Mutations in a nanobody directed at a HicB-like antitoxin

The target is the HicB-like antitoxin of toxin-antitoxin system domain-containing protein.

Target sequence: MEKLNVTAIIWQEDDVYVSKCPELEVASVGDTPEEALKNLKEAVELYLENAKALGILNDFAASLHSPNKFTSTIGVAV

Starting nanobody, numbered sequentially along the chain: EVQLLESGGGLVQPGGSLRLSCAASGFKLRKYAMSWVRQAPGKGPEWVSGIFELLNKIYYADSVQGRFTISRDNSKNTLYLQMNSLRAEDTAVYYCARAKFFSELMPGLLGFIDSRGQGTLVTVSS

Modelled complex:
């Protein structure tokens, strides 16, 4: 099976960690960052199975297969 | 132990209203994507509405948009579904469902559900 790399971002909300895959707009939660990441992986895999079965996987092909992905935090005025 | 207990179903005339409740125990509602799912007699399950509080997201199926309102009371760990302008086609057993995954692009993915209750029957009939 071909391995696909997706982006995971994680942040804390109170006593839980929210994890999100921005390419697919899929999210999960966990009690630790590691658990949130594991749960997100499971969610993304299930999502991709459903997207393939529904014939919509190509809607995400460009973002999913980009060879260069970067993340950062930036400071902004409010 | 995770438990979800639905209540508030009953017989109502078309155009009427009902409010369903789902008392949750064994987990905190705000930590999970929560949904209402219904199953009409002889049909497969249909996702109705969902809420994922940590992302401030609420979604509705097209068939209920504008008539149903999902909400929760975190102090009581209880999920609600206010159903207004009820129609005969809303007749179904309504289930409260929990998922630890959320999809903004496909909010009605039933495969994300990991727990649900026994359901409460809503009958809309003259």
């Amino acid at each position: 099976m071909e391995k696909l790399n997706v982006t995971a971002i994680i942040w804390q909300e109170d006593d839980v960690y929210v994890s999100k895959c921005p390419e697919l707009e899929v999210a999960s939660v966990g009690d630790t960052p590691e658990e949130a990441l594991k749960n997100l992986k499971e969610a993304v895999e299930l999502y991709l199975e459903n997207a393939k079965a529904l014939g919509i996987l190509n809607d995400f092909a460009a973002s999913l297969h980009s060879p260069n992905k970067f993340t950062s935090t930036i400071g902004v005025a409010v | 132990e995770v438990q979800l207990l639905e209540s508030g179903g009953g017989l109502v005339q078309p155009g009427g209203s009902l409010r369903l409740s789902c008392a949750a125990s064994g987990f905190k509602l705000r930590k999970y994507a929560m949904s209402w799912v219904r199953q009409a007699p002889g049909k497969g399950p249909e996702w109705v509405s969902g809420i994922f509080e940590l992302l401030n997201k609420i979604y509705y199926a097209d068939s209920v948009q504008g008539r149903f309102t999902i909400s929760r009371d975190n102090s009581k760990n209880t999920l609600y579904l206010q159903m207004n302008s009820l129609r005969a086609e809303d007749t179904a057993v309504y289930y409260c469902a929990r998922a630890k995954f959320f999809s903004e692009l496909m909010p009605g993915l039933l495969g994300f559900i990991d727990s649900r209750g026994q359901g409460t029957l809503v009958t809309v009939s003259s």

Every structure and every effect on binding described here comes from computation, not experiment.

The first mutant of the starting template has isoleucine in place of Leu54, arginine in place of Ser103 and serine in place of Leu109. Binder Leu54 touches target Glu13 and Val18, Ser103 meets target Tyr47, and Leu109 lies against target Tyr47 and Asn50. The model suggests that these mutations lower affinity. No reliable pose emerges to show which is responsible, and the template is retained.

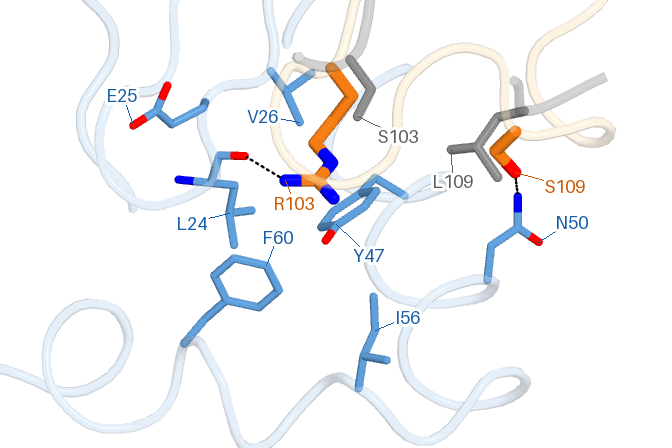
Arginine in place of Ser103 and serine in place of Leu109, with old side chains gray, new ones orange, and target residues including Tyr47 and Asn50 blue. In every panel, a dashed line is a polar contact in that particular model; the discussion ignores those that don't recur across predictions.

Next come proline in place of Lys100 and leucine in place of Phe112. The lysine touches target Asn39 and has a backbone hydrogen bond to target Ser28; the phenylalanine covers target Leu46 and Tyr47. Predicted binding is about equivalent to the template's, so neither is kept. Pro100 only grazes Ser28 and Leu112 reaches just Leu46, but binder Phe101 shifts toward target Val26 and Leu46, perhaps compensating.

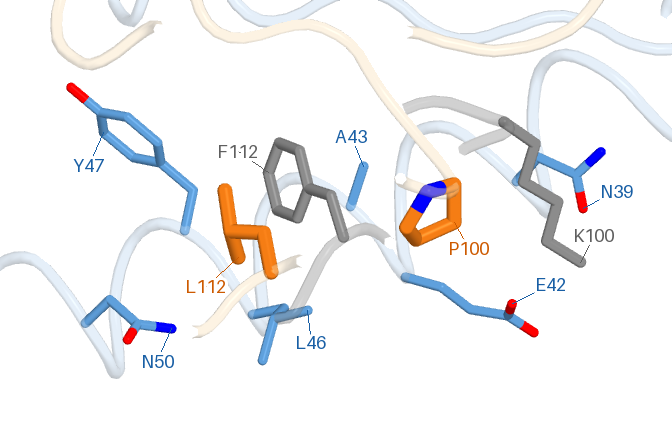
Proline in place of Lys100 and leucine in place of Phe112, near target Asn39, Leu46 and Tyr47.

Another mutant carries valine in place of Leu55, isoleucine in place of Phe101 and tyrosine in place of Leu105. On the target, the old residues respectively contact Trp11; Asn39, Glu42 and Ala43; and Glu25 and Phe60. Set against the template, its computed binding is inferior. It cannot be placed with confidence, so the cause remains open.

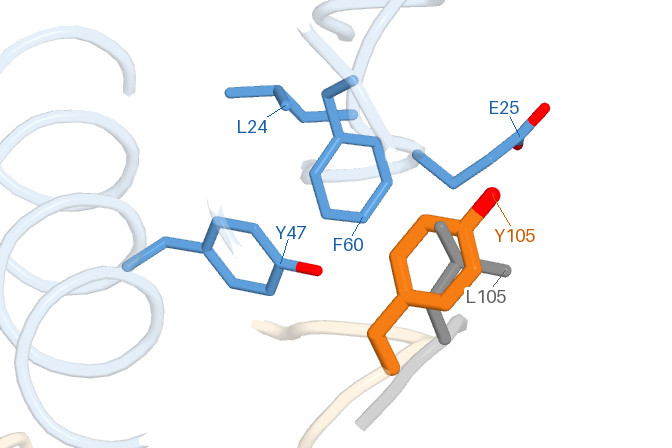
Tyrosine in place of Leu105, near target Glu25, Tyr47 and Phe60.

Tyrosine in place of Phe52, tyrosine in place of Phe102 and arginine in place of Glu104 are tried together. Phe52 rests on target Val29, while Phe102 and Glu104 pair backbone to backbone with Ala27 and Glu25 of a target strand. The combination seems to hurt modelled binding. Arginine might have eased the repulsion between the two glutamates, but there is no dependable pose in which to check.

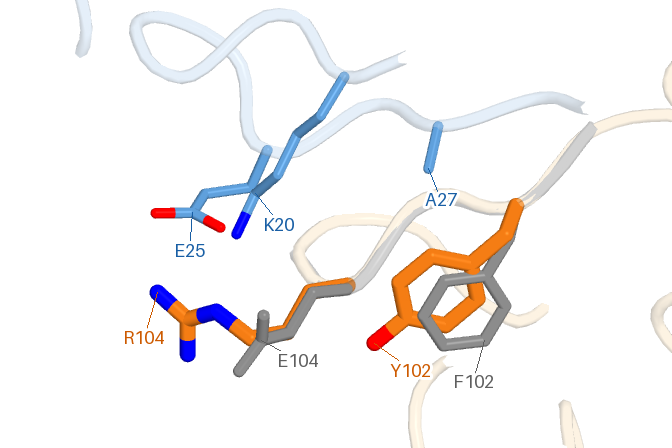
Tyrosine in place of Phe102 and arginine in place of Glu104, beside target Lys20, Glu25 and Ala27.

Now take threonine in place of Leu105, leucine in place of Met106 and asparagine in place of Leu109, all in CDR3. Leu105 touches target Glu25 and Phe60, Met106 target Tyr47, Ala51 and Ile56, and Leu109 target Tyr47 and Asn50. The prediction is enhanced binding, and this becomes the template. Thr105 keeps the old contacts and adds a hydrogen bond to Tyr47. Leu106 settles among target Tyr47, Leu54 and Ile56, while Asn109 only skims the surface. The new bond and the repacking plausibly help, though no mutation is isolated.

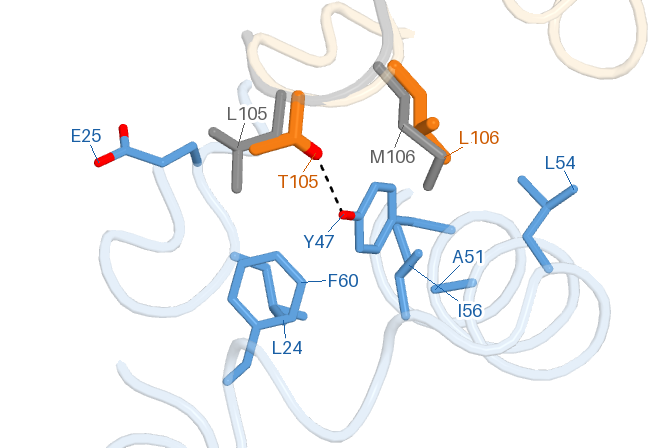
Threonine in place of Leu105 and leucine in place of Met106, with target Tyr47, Leu54, Ile56 and Phe60.

On this template, valine goes in place of Phe101 and phenylalanine in place of Leu106. Phe101 now sits against target Val26, Ala43, Leu46 and Tyr47, and Leu106 against target Tyr47, Leu54 and Ile56. The model puts affinity far lower than before and offers no trustworthy pose. Valine may underfill the space between strand and helix, or the new ring may fit poorly.

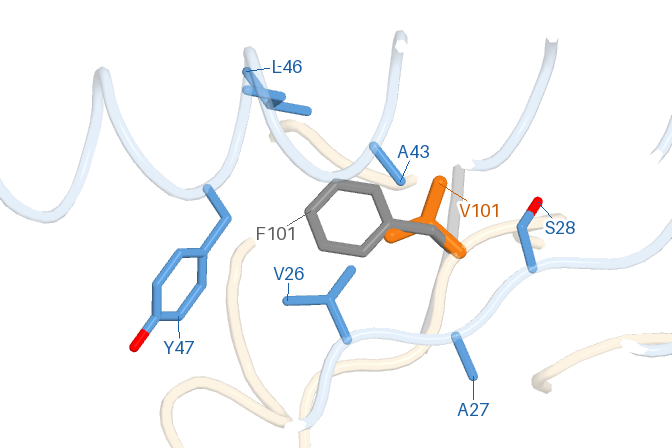
Valine in place of Phe101, among target Val26, Ala43, Leu46 and Tyr47.

Leucine in place of Phe112 returns on its own, replacing a ring that here spans target Leu46, Tyr47 and Asn50. Against the template, predicted binding is weaker. Leu112 holds only Leu46, and binder Thr105 and Leu106 lose contacts too. The ring may brace this version of the loop; the earlier, neutral result involved different neighbours, including Pro100.

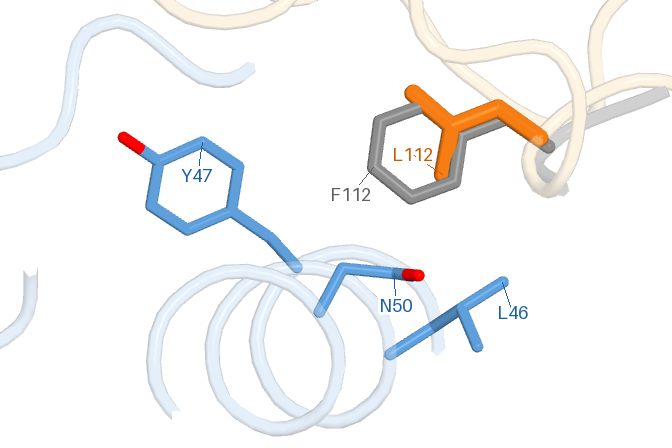
Leucine in place of Phe112, beside target Leu46, Tyr47 and Asn50.

Histidine in place of Phe112 offers the same target patch a different ring. Its computed binding is inferior to the template's. His112 also touches only target Leu46, and binder Thr105 leaves target Glu25. A smaller, more polar ring apparently cannot cover this helix face, and phenylalanine stays.

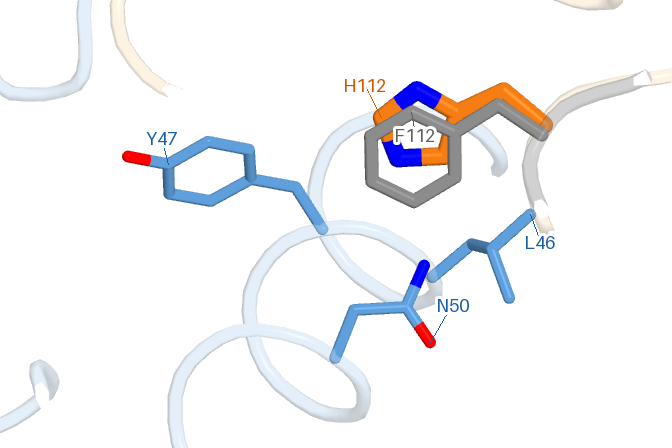
Histidine in place of Phe112, beside target Leu46, Tyr47 and Asn50.

The next mutant has isoleucine in place of Arg30, methionine in place of Phe102 and valine in place of Thr105. Arg30 forms salt bridges with target Asp14 and Asp15, Phe102 lies along target Ala27, and Thr105 bonds to target Tyr47. This set seems to hurt predicted binding badly. No pose is reliable, but losing both the charge and the hydroxyl is a plausible cause.

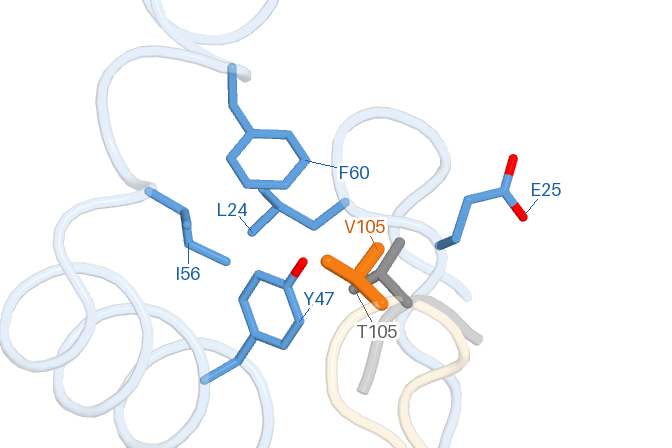
Valine in place of Thr105, near target Glu25, Tyr47 and Phe60.

Consider tryptophan in place of Glu104, tyrosine in place of Thr105 and tryptophan in place of Leu106, a stretch that runs from target Glu25 across Phe60 and Tyr47 to Ile56. The prediction is reduced binding. Trp104 keeps its backbone bond and spreads over the target strand, and Trp106 adds target Asn50 and Ala51. However, Tyr105 lacks the bond to Tyr47, and binder Phe102 stops packing against target Ala27. Added bulk seems a poor substitute for fit.

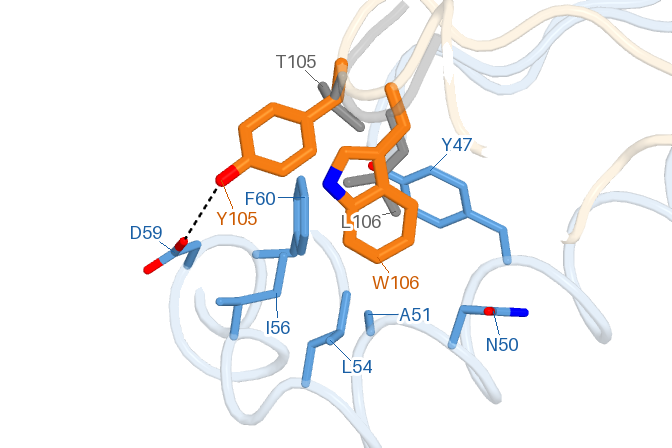
Tryptophan in place of Leu106 and tyrosine in place of Thr105, with target Tyr47, Asn50, Ile56 and Phe60.

Threonine in place of Lys28, glutamate in place of Leu55 and arginine in place of Leu106 follow. Lys28 hardly reaches target Asp15, Leu55 leans on target Trp11, and Leu106 contacts target Tyr47, Leu54 and Ile56. The model suggests much lower affinity. With no credible pose, one can only infer that charges suit those hydrophobic surfaces poorly.

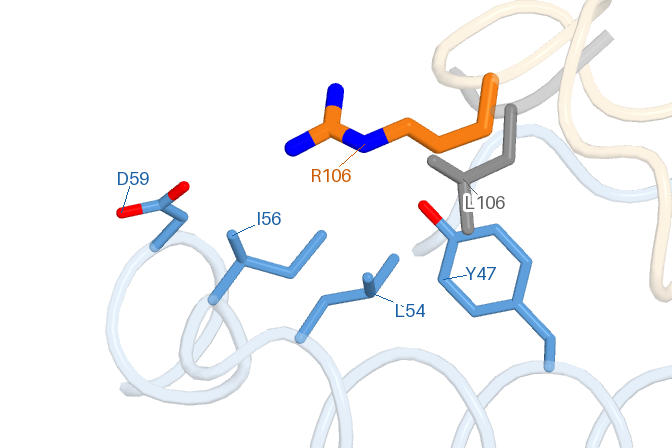
Arginine in place of Leu106, near target Tyr47, Leu54, Ile56 and Asp59.

Another combination puts phenylalanine in place of binder Leu54, aspartate in place of Lys100 and tryptophan in place of Phe101. The leucine touches target Val16, Val18 and Val29, the lysine target Leu46, and the phenylalanine both target Val26 and the adjacent helix. Versus the template, predicted binding is far weaker. The larger rings may crowd their sites, although the pose is too uncertain to tell.

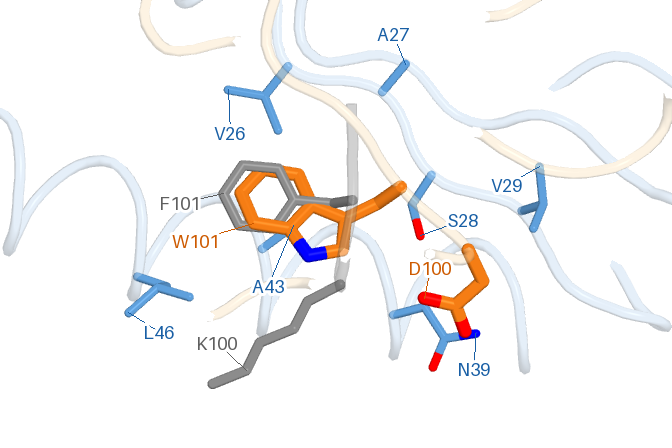
Tryptophan in place of Phe101 and aspartate in place of Lys100, near target Val26, Ser28, Ala43 and Leu46.

Asparagine in place of Gly111 adds a side chain where the binder only brushes target Leu46. Compared with the template, computed binding is superior, and the mutation is carried forward. Asn111 lies against target Asn50 and hydrogen bonds to it. This pairing of amides, with no contact lost elsewhere, probably explains the gain.

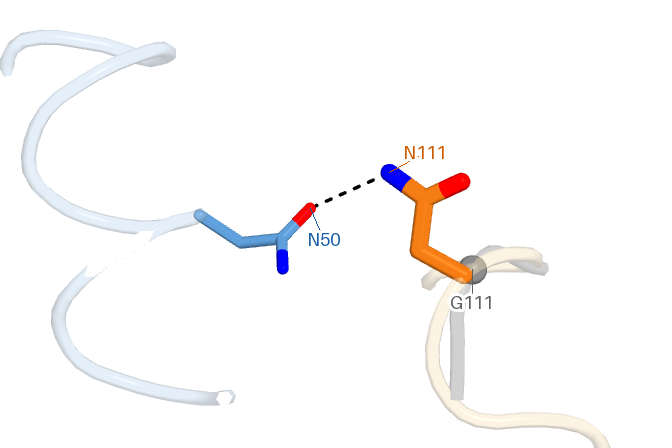
Asparagine in place of Gly111, beside target Asn50.

Next are arginine in place of Lys31 and tyrosine in place of Phe102. The lysine touches target Val16 and forms a salt bridge with target Asp31; the phenylalanine pairs with target Ala27. Together the mutations seem to help modelled binding, and both join the template. The new residues keep the same partners, while binder Leu54 loses target Val29 and binder Ser103 loses target Tyr47, so the contacts do not explain the improvement.

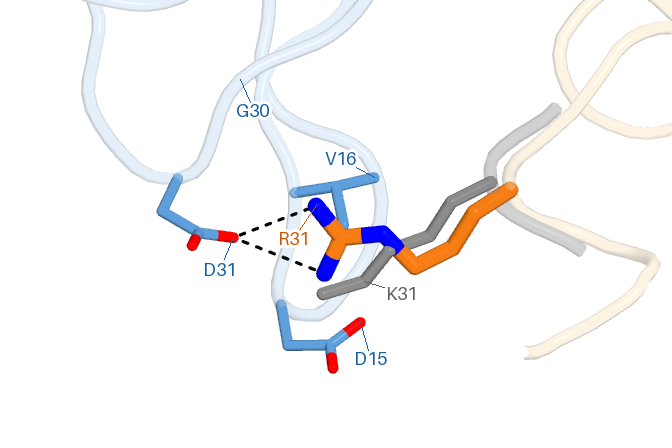
Arginine in place of Lys31, near target Asp15, Val16 and Asp31.

Valine in place of Leu106 shortens the side chain lying among target Tyr47, Leu54 and Ile56. The prediction is sharply reduced binding. Val106 reaches only Tyr47, binder Thr105 leaves target Phe60, and binder Asn111 releases target Asn50, which bonds to binder Asn109 instead. Leucine's extra reach appears to seat the surrounding loop.

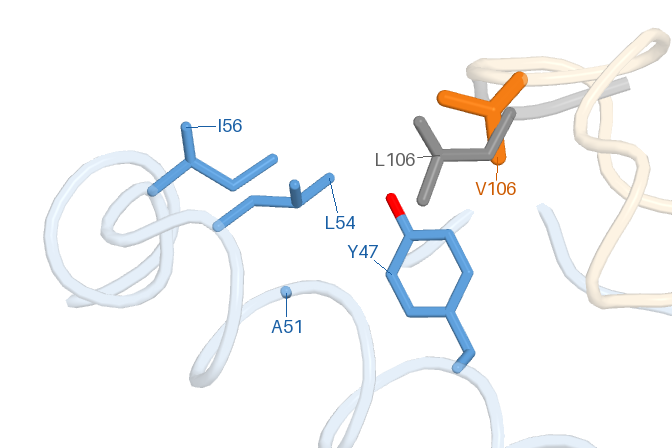
Valine in place of Leu106, with target Tyr47, Ala51, Leu54 and Ile56.

Serine in place of Arg31, valine in place of Thr105 and leucine in place of Asn111 alter the partners of target Asp31, Tyr47 and Asn50, respectively. The model leaves affinity far below the template's. The salt bridge and hydrogen bonds to those residues disappear, although Val105 still touches target Phe60. These losses probably outweigh a new salt bridge from binder Lys28 to target Asp15, but their shares cannot be separated.

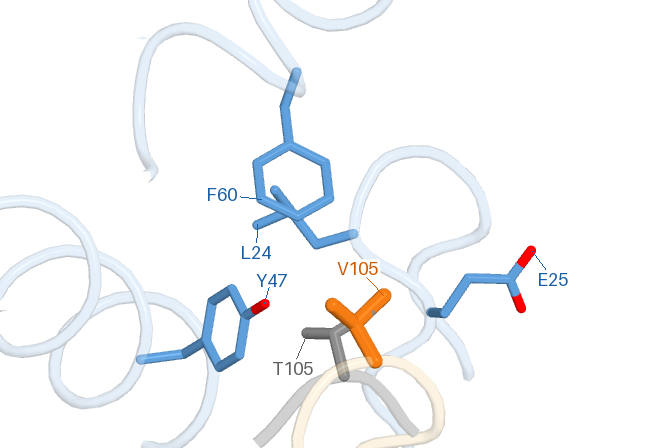
Valine in place of Thr105, with target Leu24, Glu25, Tyr47 and Phe60.

The best design of the series carries Arg31, Tyr102, Thr105, Leu106, Asn109 and Asn111. It is predicted to bind far better than the starting nanobody, with moderate confidence in the modelled interface.

Its sequence: EVQLLESGGGLVQPGGSLRLSCAASGFKLRRYAMSWVRQAPGKGPEWVSGIFELLNKIYYADSVQGRFTISRDNSKNTLYLQMNSLRAEDTAVYYCARAKFYSETLPGNLNFIDSRGQGTLVTVSS

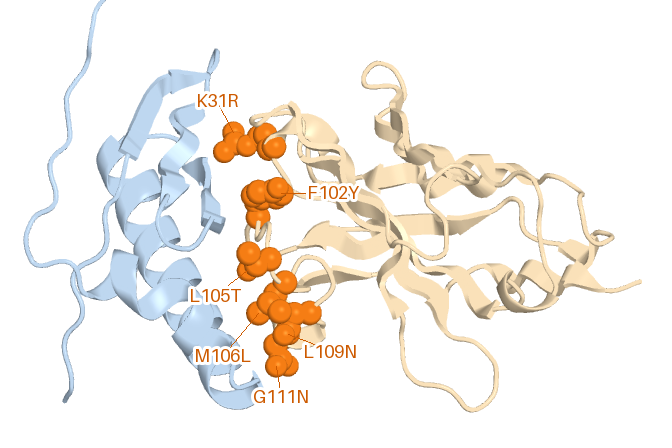
The whole final complex, with the target pale blue, the binder pale orange and side chains that differ from the start as orange spheres.

The predictions favor a CDR3 that fits hydrophobic side chains closely around target Tyr47. Single mutations support leucine over valine at binder position 106, and phenylalanine over leucine or histidine at 112. Binder Phe101 spans the target's strand and helix, and every mutant replacing it fares worse, though always alongside other changes. Around this core, the favored binder residues are small and polar: Thr105 bonding to target Tyr47 and Asn111 to target Asn50.

The favored design also keeps the backbone at 102 and 104 paired with target Ala27 and Glu25, arginines at 30 and 31 facing target Asp14 and Asp31, and leucines at 54 and 55 on the target strands bearing Val18 and Trp11. The predictions argue against shortening the hydrophobic anchors and, on the less direct evidence of combined mutations, against putting charges on hydrophobic patches, crowding the loop with large rings, or exchanging its hydrogen bonding side chains for nonpolar ones.